# Substitution by substitution: a nanobody against a UPF0033 protein

The target is a small UPF0033 domain-containing protein from Alteromonadales, and the sequence used here may be just one domain of it. The binding site spans a set of strands, a neighboring helix and several loop residues, including the C-terminal tail.

Target sequence: MVFIDLTAFRCPVPLVQVKLALKKLPADETLEVALLDNGSRRDVPAFLEKQGYGVECTQDDNTCLKLLISHVSHTL

Starting nanobody: EVKLVESGGGLVQPGGSLRLSCAASGFLVGKGKTGWYRQTPGKQRDLVADITFVGTINYGDSVKGRFTISRDNTKNTVYLQMNSLKPEDTAVYYCARPRVGPYGPQEYWGQGTQVTVSS

Computed backbone of the complex, before any changes:
């Protein structure tokens, strides 16, 4: 599992960094990201679902939003 | 322990309505995808409706305009309002948290609730 803490950044930096990380992410790996900026907390999960990634929330409070992101397999 | 409990199934005449409920425990329905699937004997489970983490709703083509999925995060419950029921809607209806990738969270399924539409 790959973890990236983006809580120090504001929109659009977290979205750009998530896109870059996903380009490098092997299909059998999971990416976890931590977000704080309200714009990023809204826009990152929306982007991910629109692109067809699996998204689960593991933490959602005033300290951060943590997402677990995986490639979706249609053959399984 | 994860548990999904369906209720609200039964026998109804064509054109009738039913409301299914799925009470979840061991996970929060608002933190990922949860949905309704149905199965007739000898066939694969088909998507009826789901609602994603961000609240996007998807329907199977055969139920669009007749069924409505909703989610109550306070009650940790997902609902399926089924209107204008047809005989072809007869199936076992399952509530599920499906696996959204080969390395995503484990999928969980309820035991199912029978819906029968006949005159």
């Amino acid at each position: 599992m790959v973890f990236i803490d983006l809580t120090a950044f504001r929109c659009p930096v977290p979205l750009v960094q998530v896109k870059l990380a996903l380009k490098k992410l092997p299909a059998d790996e999971t990416l976890e990201v931590a977000l704080l900026d309200n714009g990023s907390r809204r826009d990152v999960p929306a982007f991910l679902e629109k692109q067809g990634y699996g998204v689960e929330c593991t933490q959602d409070d005033n300290t951060c939003l943590k997402l677990l992101i995986s490639h979706v397999s249609h053959t399984l | 322990e994860v548990k999904l409990v369906e209720s609200g199934g039964g026998l109804v005449q064509p054109g009738g309505s039913l409301r299914l409920s799925c009470a979840a425990s061991g996970f929060l329905v608002g933190k990922g995808k949860t949905g309704w699937y149905r199965q007739t004997p000898g066939k694969q489970r088909d998507l009826v409706a789901d609602i994603t983490f961000v609240g996007t709703i998807n329907y199977g083509d055969s139920v669009k305009g007749r069924f409505t999925i909703s989610r109550d995060n306070t009650k940790n419950t997902v609902y399926l309002q089924m209107n204008s029921l047809k005989p072809e809607d007869t199936a076992v209806y399952y509530c599920a948290r499906p696996r959204v990738g080969p390395y995503g969270p484990q999928e969980y399924w309820g035991q199912g609730t029978q819906v029968t539409v006949s005159s």

Each step makes a variant of the working design, the best so far, and is compared with it. Structures and changes in binding alike come from computation, and none has been measured. Residues are numbered sequentially along each chain, without an antibody numbering scheme.

## 1. E107->D

Shortening this acidic CDR3 residue with E107->D gives a better predicted binder. The glutamate has no consistent partner, whereas the aspartate rests against L76, the target's last residue.

Elsewhere, binder K33 and Y37 gain hydrogen bonds to target S73 and the L76 backbone, respectively. Binder V100 meets target L68, while binder P105 leaves target E56. The shorter side chain may let the target's tail settle closer. D107 joins the working design.

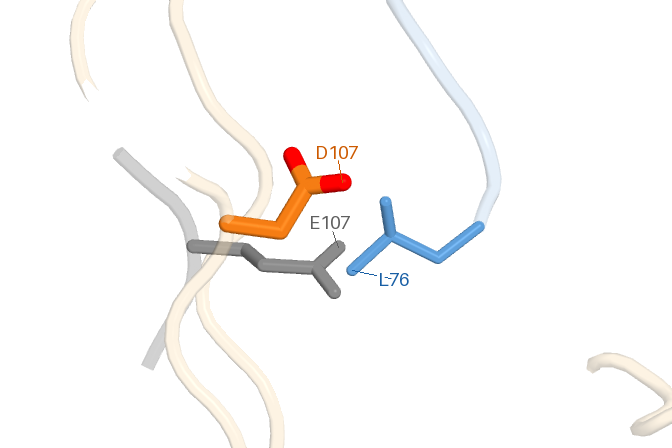
E107->D beside target L76, with the old side chain in gray, the new one in orange and the target in blue. The close-ups each come from a single predicted structure, whose polar contacts are dashed; some don't hold up in repeat predictions, and the text doesn't count them.

## 2. K31->W/T52->N

With K31->W/T52->N, the nanobody is predicted to bind much worse. In CDR1, K31 lies against target C57 and shares a backbone-to-backbone hydrogen bond with it. In CDR2, T52 touches and hydrogen-bonds to E49 on the target's helix.

The variant cannot be placed reliably on the target. A bulky indole may fit poorly beside the strand, but this step cannot separate the two substitutions.

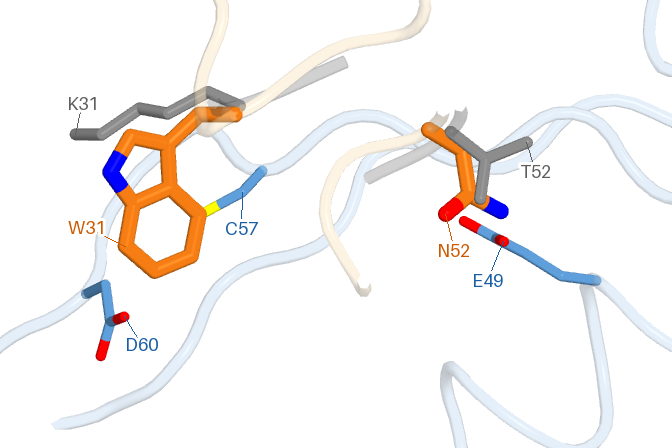
K31->W/T52->N overlaid on the earlier pose, with target E49, C57 and D60.

## 3. G32->L/P98->L

The pair G32->L/P98->L makes a far poorer predicted binder. Beforehand, G32 in CDR1 only grazes target V55, and P98 in CDR3 sits against target H74 and L76. Afterward, there is no trustworthy arrangement to inspect. Both substitutions add bulk and change backbone preferences, so either could be responsible.

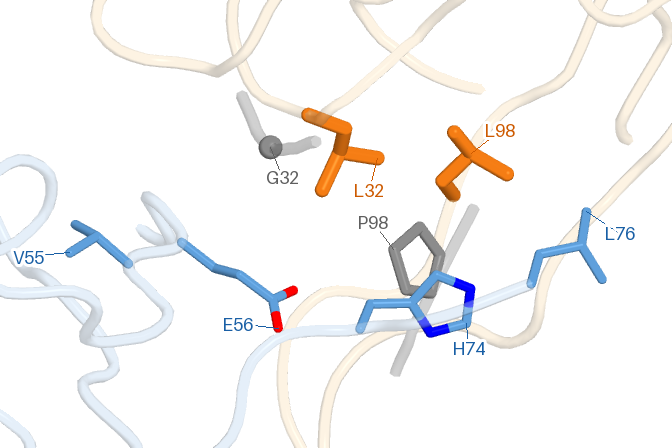
G32->L/P98->L with target V55, E56, H74 and L76.

## 4. R99->S

The CDR3 variant R99->S is predicted to bind worse. The arginine only brushes target H74, and the serine finds no lasting contact.

The clearer losses lie elsewhere: binder K33 and Y37 give up their hydrogen bonds to the target's tail, and binder P98 leaves target H74. The arginine may therefore help indirectly, by supporting the loop's shape.

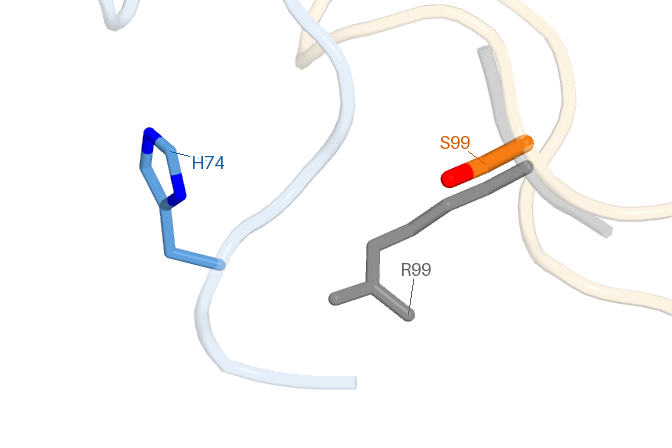
R99->S beside target H74.

## 5. F53->L

F53->L, in CDR2, leaves predicted binding about the same. The phenylalanine nestles against target P45, C57 and L67, while the leucine lies along target V55, E56 and C57. Both hydrogen-bond through their backbone to target E49. One set of packing contacts seems to compensate for the other, and the working design keeps F53.

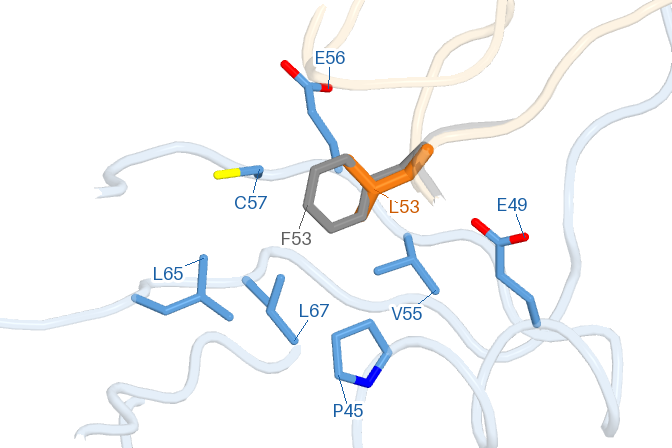
F53->L among target P45, E49, V55, E56, C57 and L67.

## 6. K31->E

Reversing a CDR1 charge with K31->E produces a much poorer predicted binder. The lysine sits against target C57, but the glutamate variant has no dependable placement.

Charge repulsion is a plausible cause. This target strand carries the acidic E56 and D60, and in the starting design K31 forms a salt bridge with that D60.

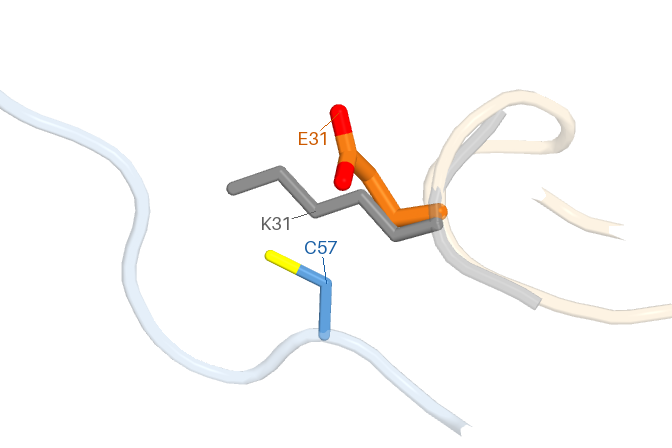
K31->E overlaid on the earlier pose, with target C57.

## 7. F53->T

After F53->T, the design is predicted to bind far worse. The ring spans target P45, C57 and L67, and with threonine the nanobody's position becomes uncertain. Threonine is small, polar and branched near the backbone, so it probably cannot cover this largely nonpolar patch.

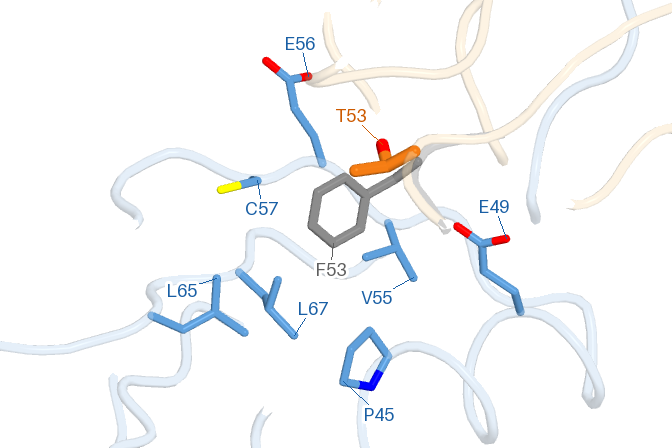
F53->T overlaid on the earlier pose, with target P45, E49, C57 and L67.

## 8. F53->M

F53->M yields a far poorer predicted binder. No reliable model shows what replaces the ring's contacts with target P45, C57 and L67. Because leucine is tolerated and methionine is not, hydrophobicity alone seems insufficient. The patch may prefer a more defined shape than this flexible chain offers.

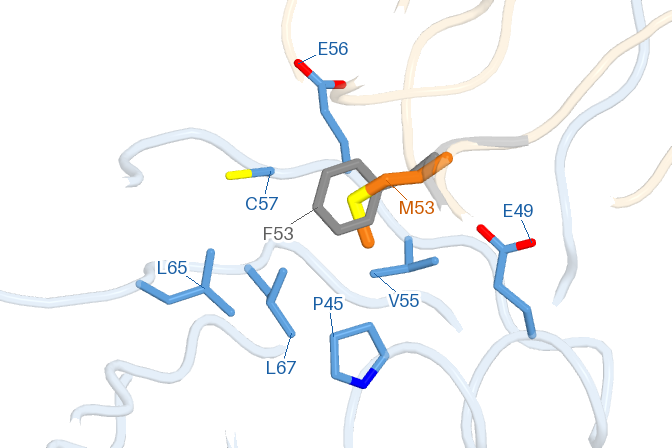
F53->M among target P45, E49, C57 and L67.

## 9. V54->Y

Next door in CDR2, the V54->Y variant is predicted to bind much worse. The valine fits against target P45 and E49, and its backbone hydrogen-bonds to the latter. With tyrosine, no convincing complex emerges, perhaps because there is too little room for a ring against the helix.

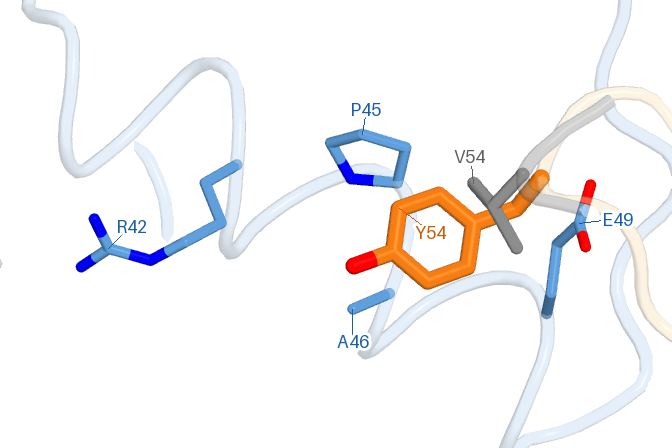
V54->Y with target R42, P45, A46 and E49.

## 10. G101->N

G101->N, in CDR3, results in a much poorer predicted binder. The glycine's backbone hydrogen-bonds to target S70, while the asparagine variant cannot be positioned with any certainty. The loop may need glycine's small size or its access to unusual backbone angles.

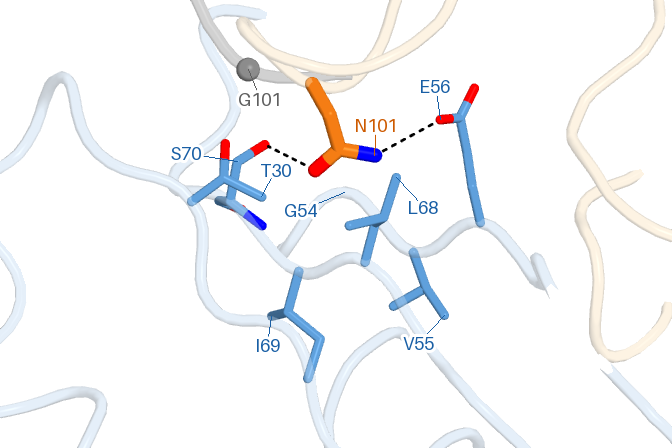
G101->N with target T30, G54, E56, L68 and S70.

## 11. K31->R

With K31->R, the nanobody is predicted to bind far better. Like the lysine, the arginine lies against target C57 and pairs with its backbone, so the contacts do not explain the gain. Its broader positively charged group may suit the acidic strand, although no new salt bridge appears. R31 is carried forward alongside D107.

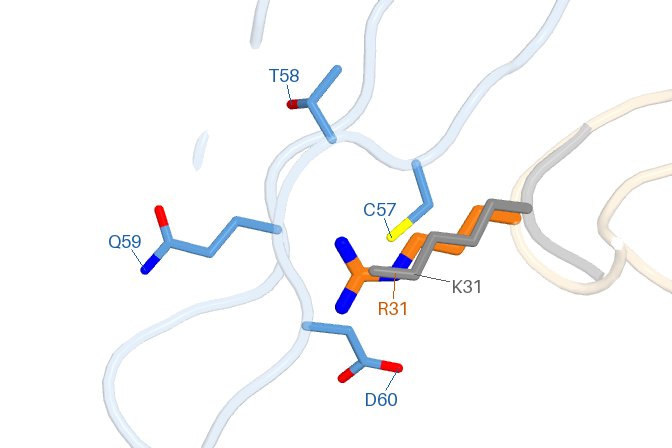
K31->R beside target C57, T58, Q59 and D60.

## 12. G101->S

G101->S makes a poorer predicted binder. The serine touches target T30, but the glycine's backbone bond to target S70 is gone.

Binder V100 takes over the bond to S70 and moves from target L68 to G54 and V55. Binder Y37 loses its hydrogen bond to target L76, and binder L47 leaves target T75. Even a small side chain here appears to rearrange the interface, and the glycine stays.

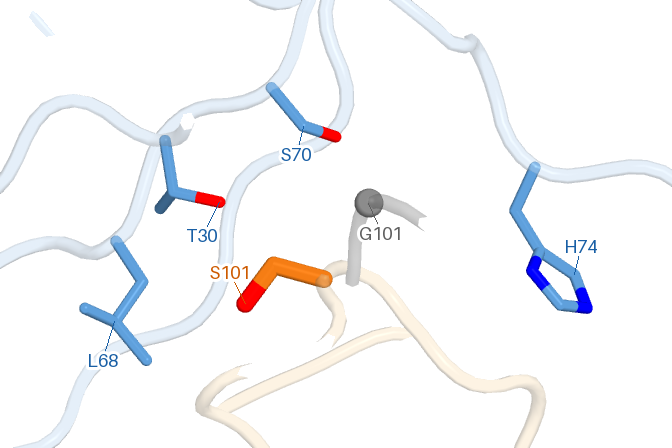
G101->S with target T30, L68, S70 and H74.

## 13. F53->L/P98->L

Combining F53->L/P98->L gives a far better predicted binder. L53 keeps the backbone bond to target E49 and the contact with C57, exchanging target P45 and L67 for V55. Where P98 rests on target L76, L98 only skims target G54, E56, V72, T75 and L76.

Nearby, binder R99 gains packing and a salt bridge with target E56, and binder V100 reaches target G54. Binder K33 and L47 lose contacts with the tail.

Removing the proline may free CDR3 to turn R99 toward the acid. Still, P98->L is never tested alone, and the neutral result for F53->L predates R31, so the credit belongs to the pair. Both enter the working design. In hindsight, G32->L looks the likelier problem in step 3.

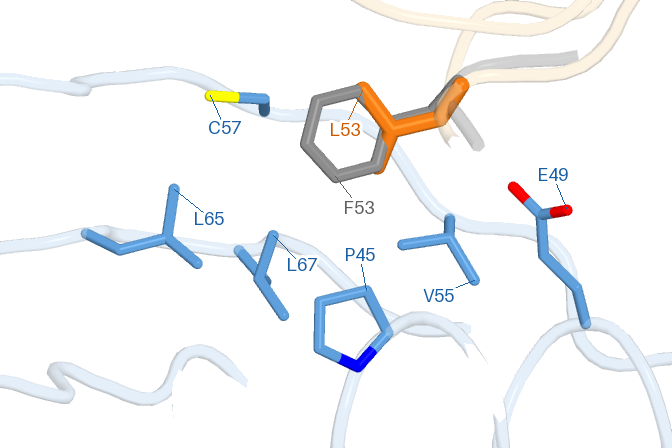
The F53->L part of the pair, with target P45, E49, V55, C57 and L67.

## 14. Y103->M

Predicted binding is essentially unchanged by Y103->M. This CDR3 tyrosine makes only glancing contact with target D28 and T30, and the methionine just brushes T30. Binder P105 picks up a contact with target S70. The side chain at 103 seems peripheral, and the substitution is not kept.

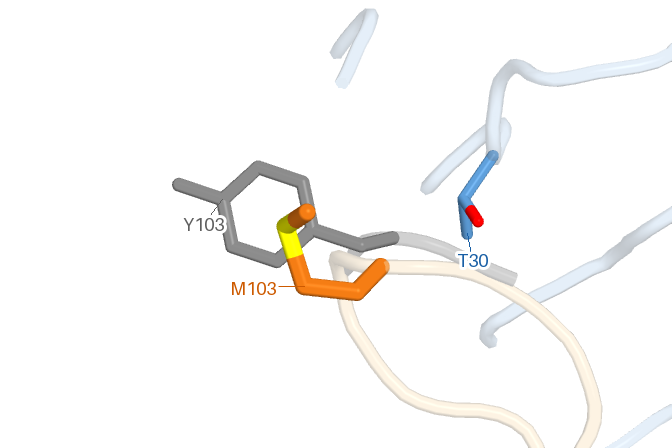
Y103->M beside target T30.

## 15. R31->Y/G101->L

The R31->Y/G101->L variant is predicted to bind far worse. Y31 keeps the backbone pairing with target C57, stretches along C57 to D60, and hydrogen-bonds to the target backbone at D60, where the arginine uses T58. L101 meets target G54, E56 and L68, replacing the glycine's backbone bond, which by now goes to target T30.

The whole nanobody shifts. Binder L53 gains target E56 but loses C57 and its bond to E49, which binder T56 now engages. Binder Y37 leaves target L76. The new contacts apparently fail to repay the disruption, though neither substitution can be blamed alone.

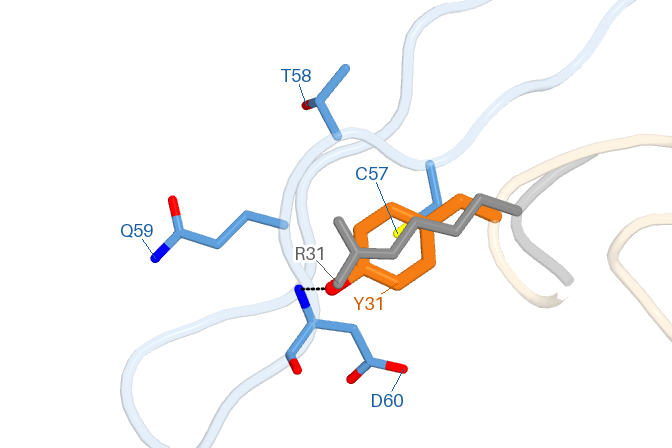
The R31->Y part of the pair, with target C57, T58, Q59 and D60.

## 16. T52->G

Removing a CDR2 side chain with T52->G leaves a poorer predicted binder. The threonine presses against target E49 and hydrogen-bonds to it, while the glycine hardly reaches it.

Binder T56 engages E49 instead, and binder V54 meets target A46. However, binder R31 loses its bond to target T58, and binder P102 and G104 lose theirs to target T30. A side chain at 52 may help seat the whole nanobody.

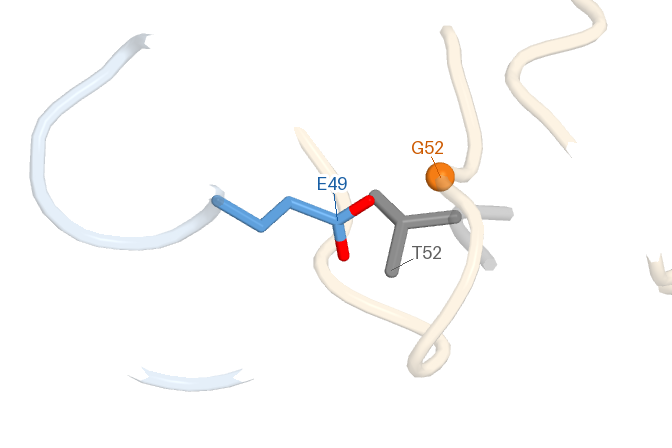
T52->G beside target E49.

## 17. T52->N

With T52->N, the design is predicted to bind about equally well. The asparagine still lies against target E49 but lacks the hydrogen bond, and binder V54 loses its contacts with that glutamate.

Set beside the glycine result, this suggests that filling the space matters more than the bond. It also points to K31->W as the likelier cause in step 2, although the background differs. T52 is retained.

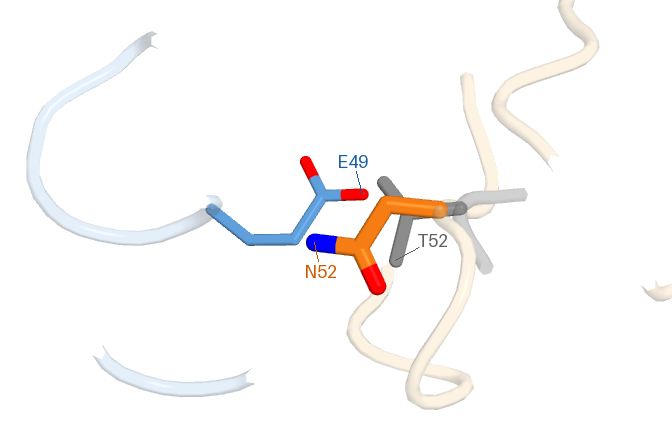
T52->N beside target E49.

## The final design

The best of the series is the variant from step 13. It carries K31->R/F53->L/P98->L/E107->D and is predicted to bind far better than the start.

Final sequence: EVKLVESGGGLVQPGGSLRLSCAASGFLVGRGKTGWYRQTPGKQRDLVADITLVGTINYGDSVKGRFTISRDNTKNTVYLQMNSLKPEDTAVYYCARLRVGPYGPQDYWGQGTQVTVSS

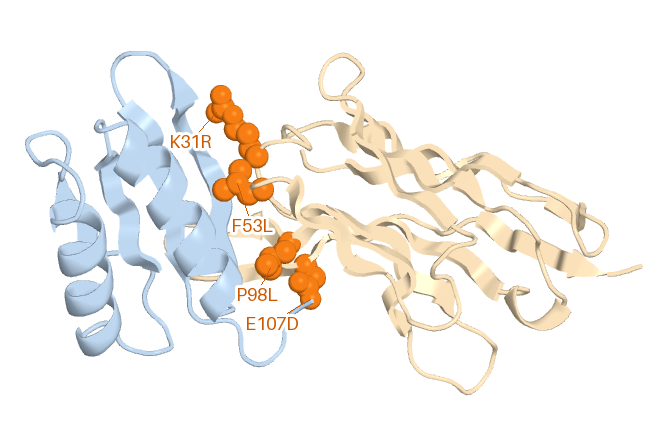
The final complex, with the target in pale blue, the binder in pale orange and side chains that differ from the start as orange spheres.

## What this target wants from a binder

Along the target's acidic strand, the predictions favor positive charge. Arginine is the best residue tried at binder position 31, where the backbone pairs with target C57, and binder R97 and R99 form salt bridges with target E56.

Near the helix, they favor a compact CDR2: threonine or asparagine at 52, leucine or phenylalanine at 53, and valine at 54. In CDR3, V100 supplies nonpolar contact across the target's strands, while glycine at 101 lets the backbone approach target T30. Leucine at 98 is favored together with leucine at 53. At the tail, aspartate is preferred to glutamate at binder position 107, joining binder Y37, A96 and W109 around target L76.

The predictions argue against an acid at binder position 31, glycine at 52, threonine or methionine at 53, tyrosine at 54, serine at 99 and added side chains at 101. Aromatics at 31 and leucine at 32 also look unfavorable, though that evidence comes only from paired substitutions.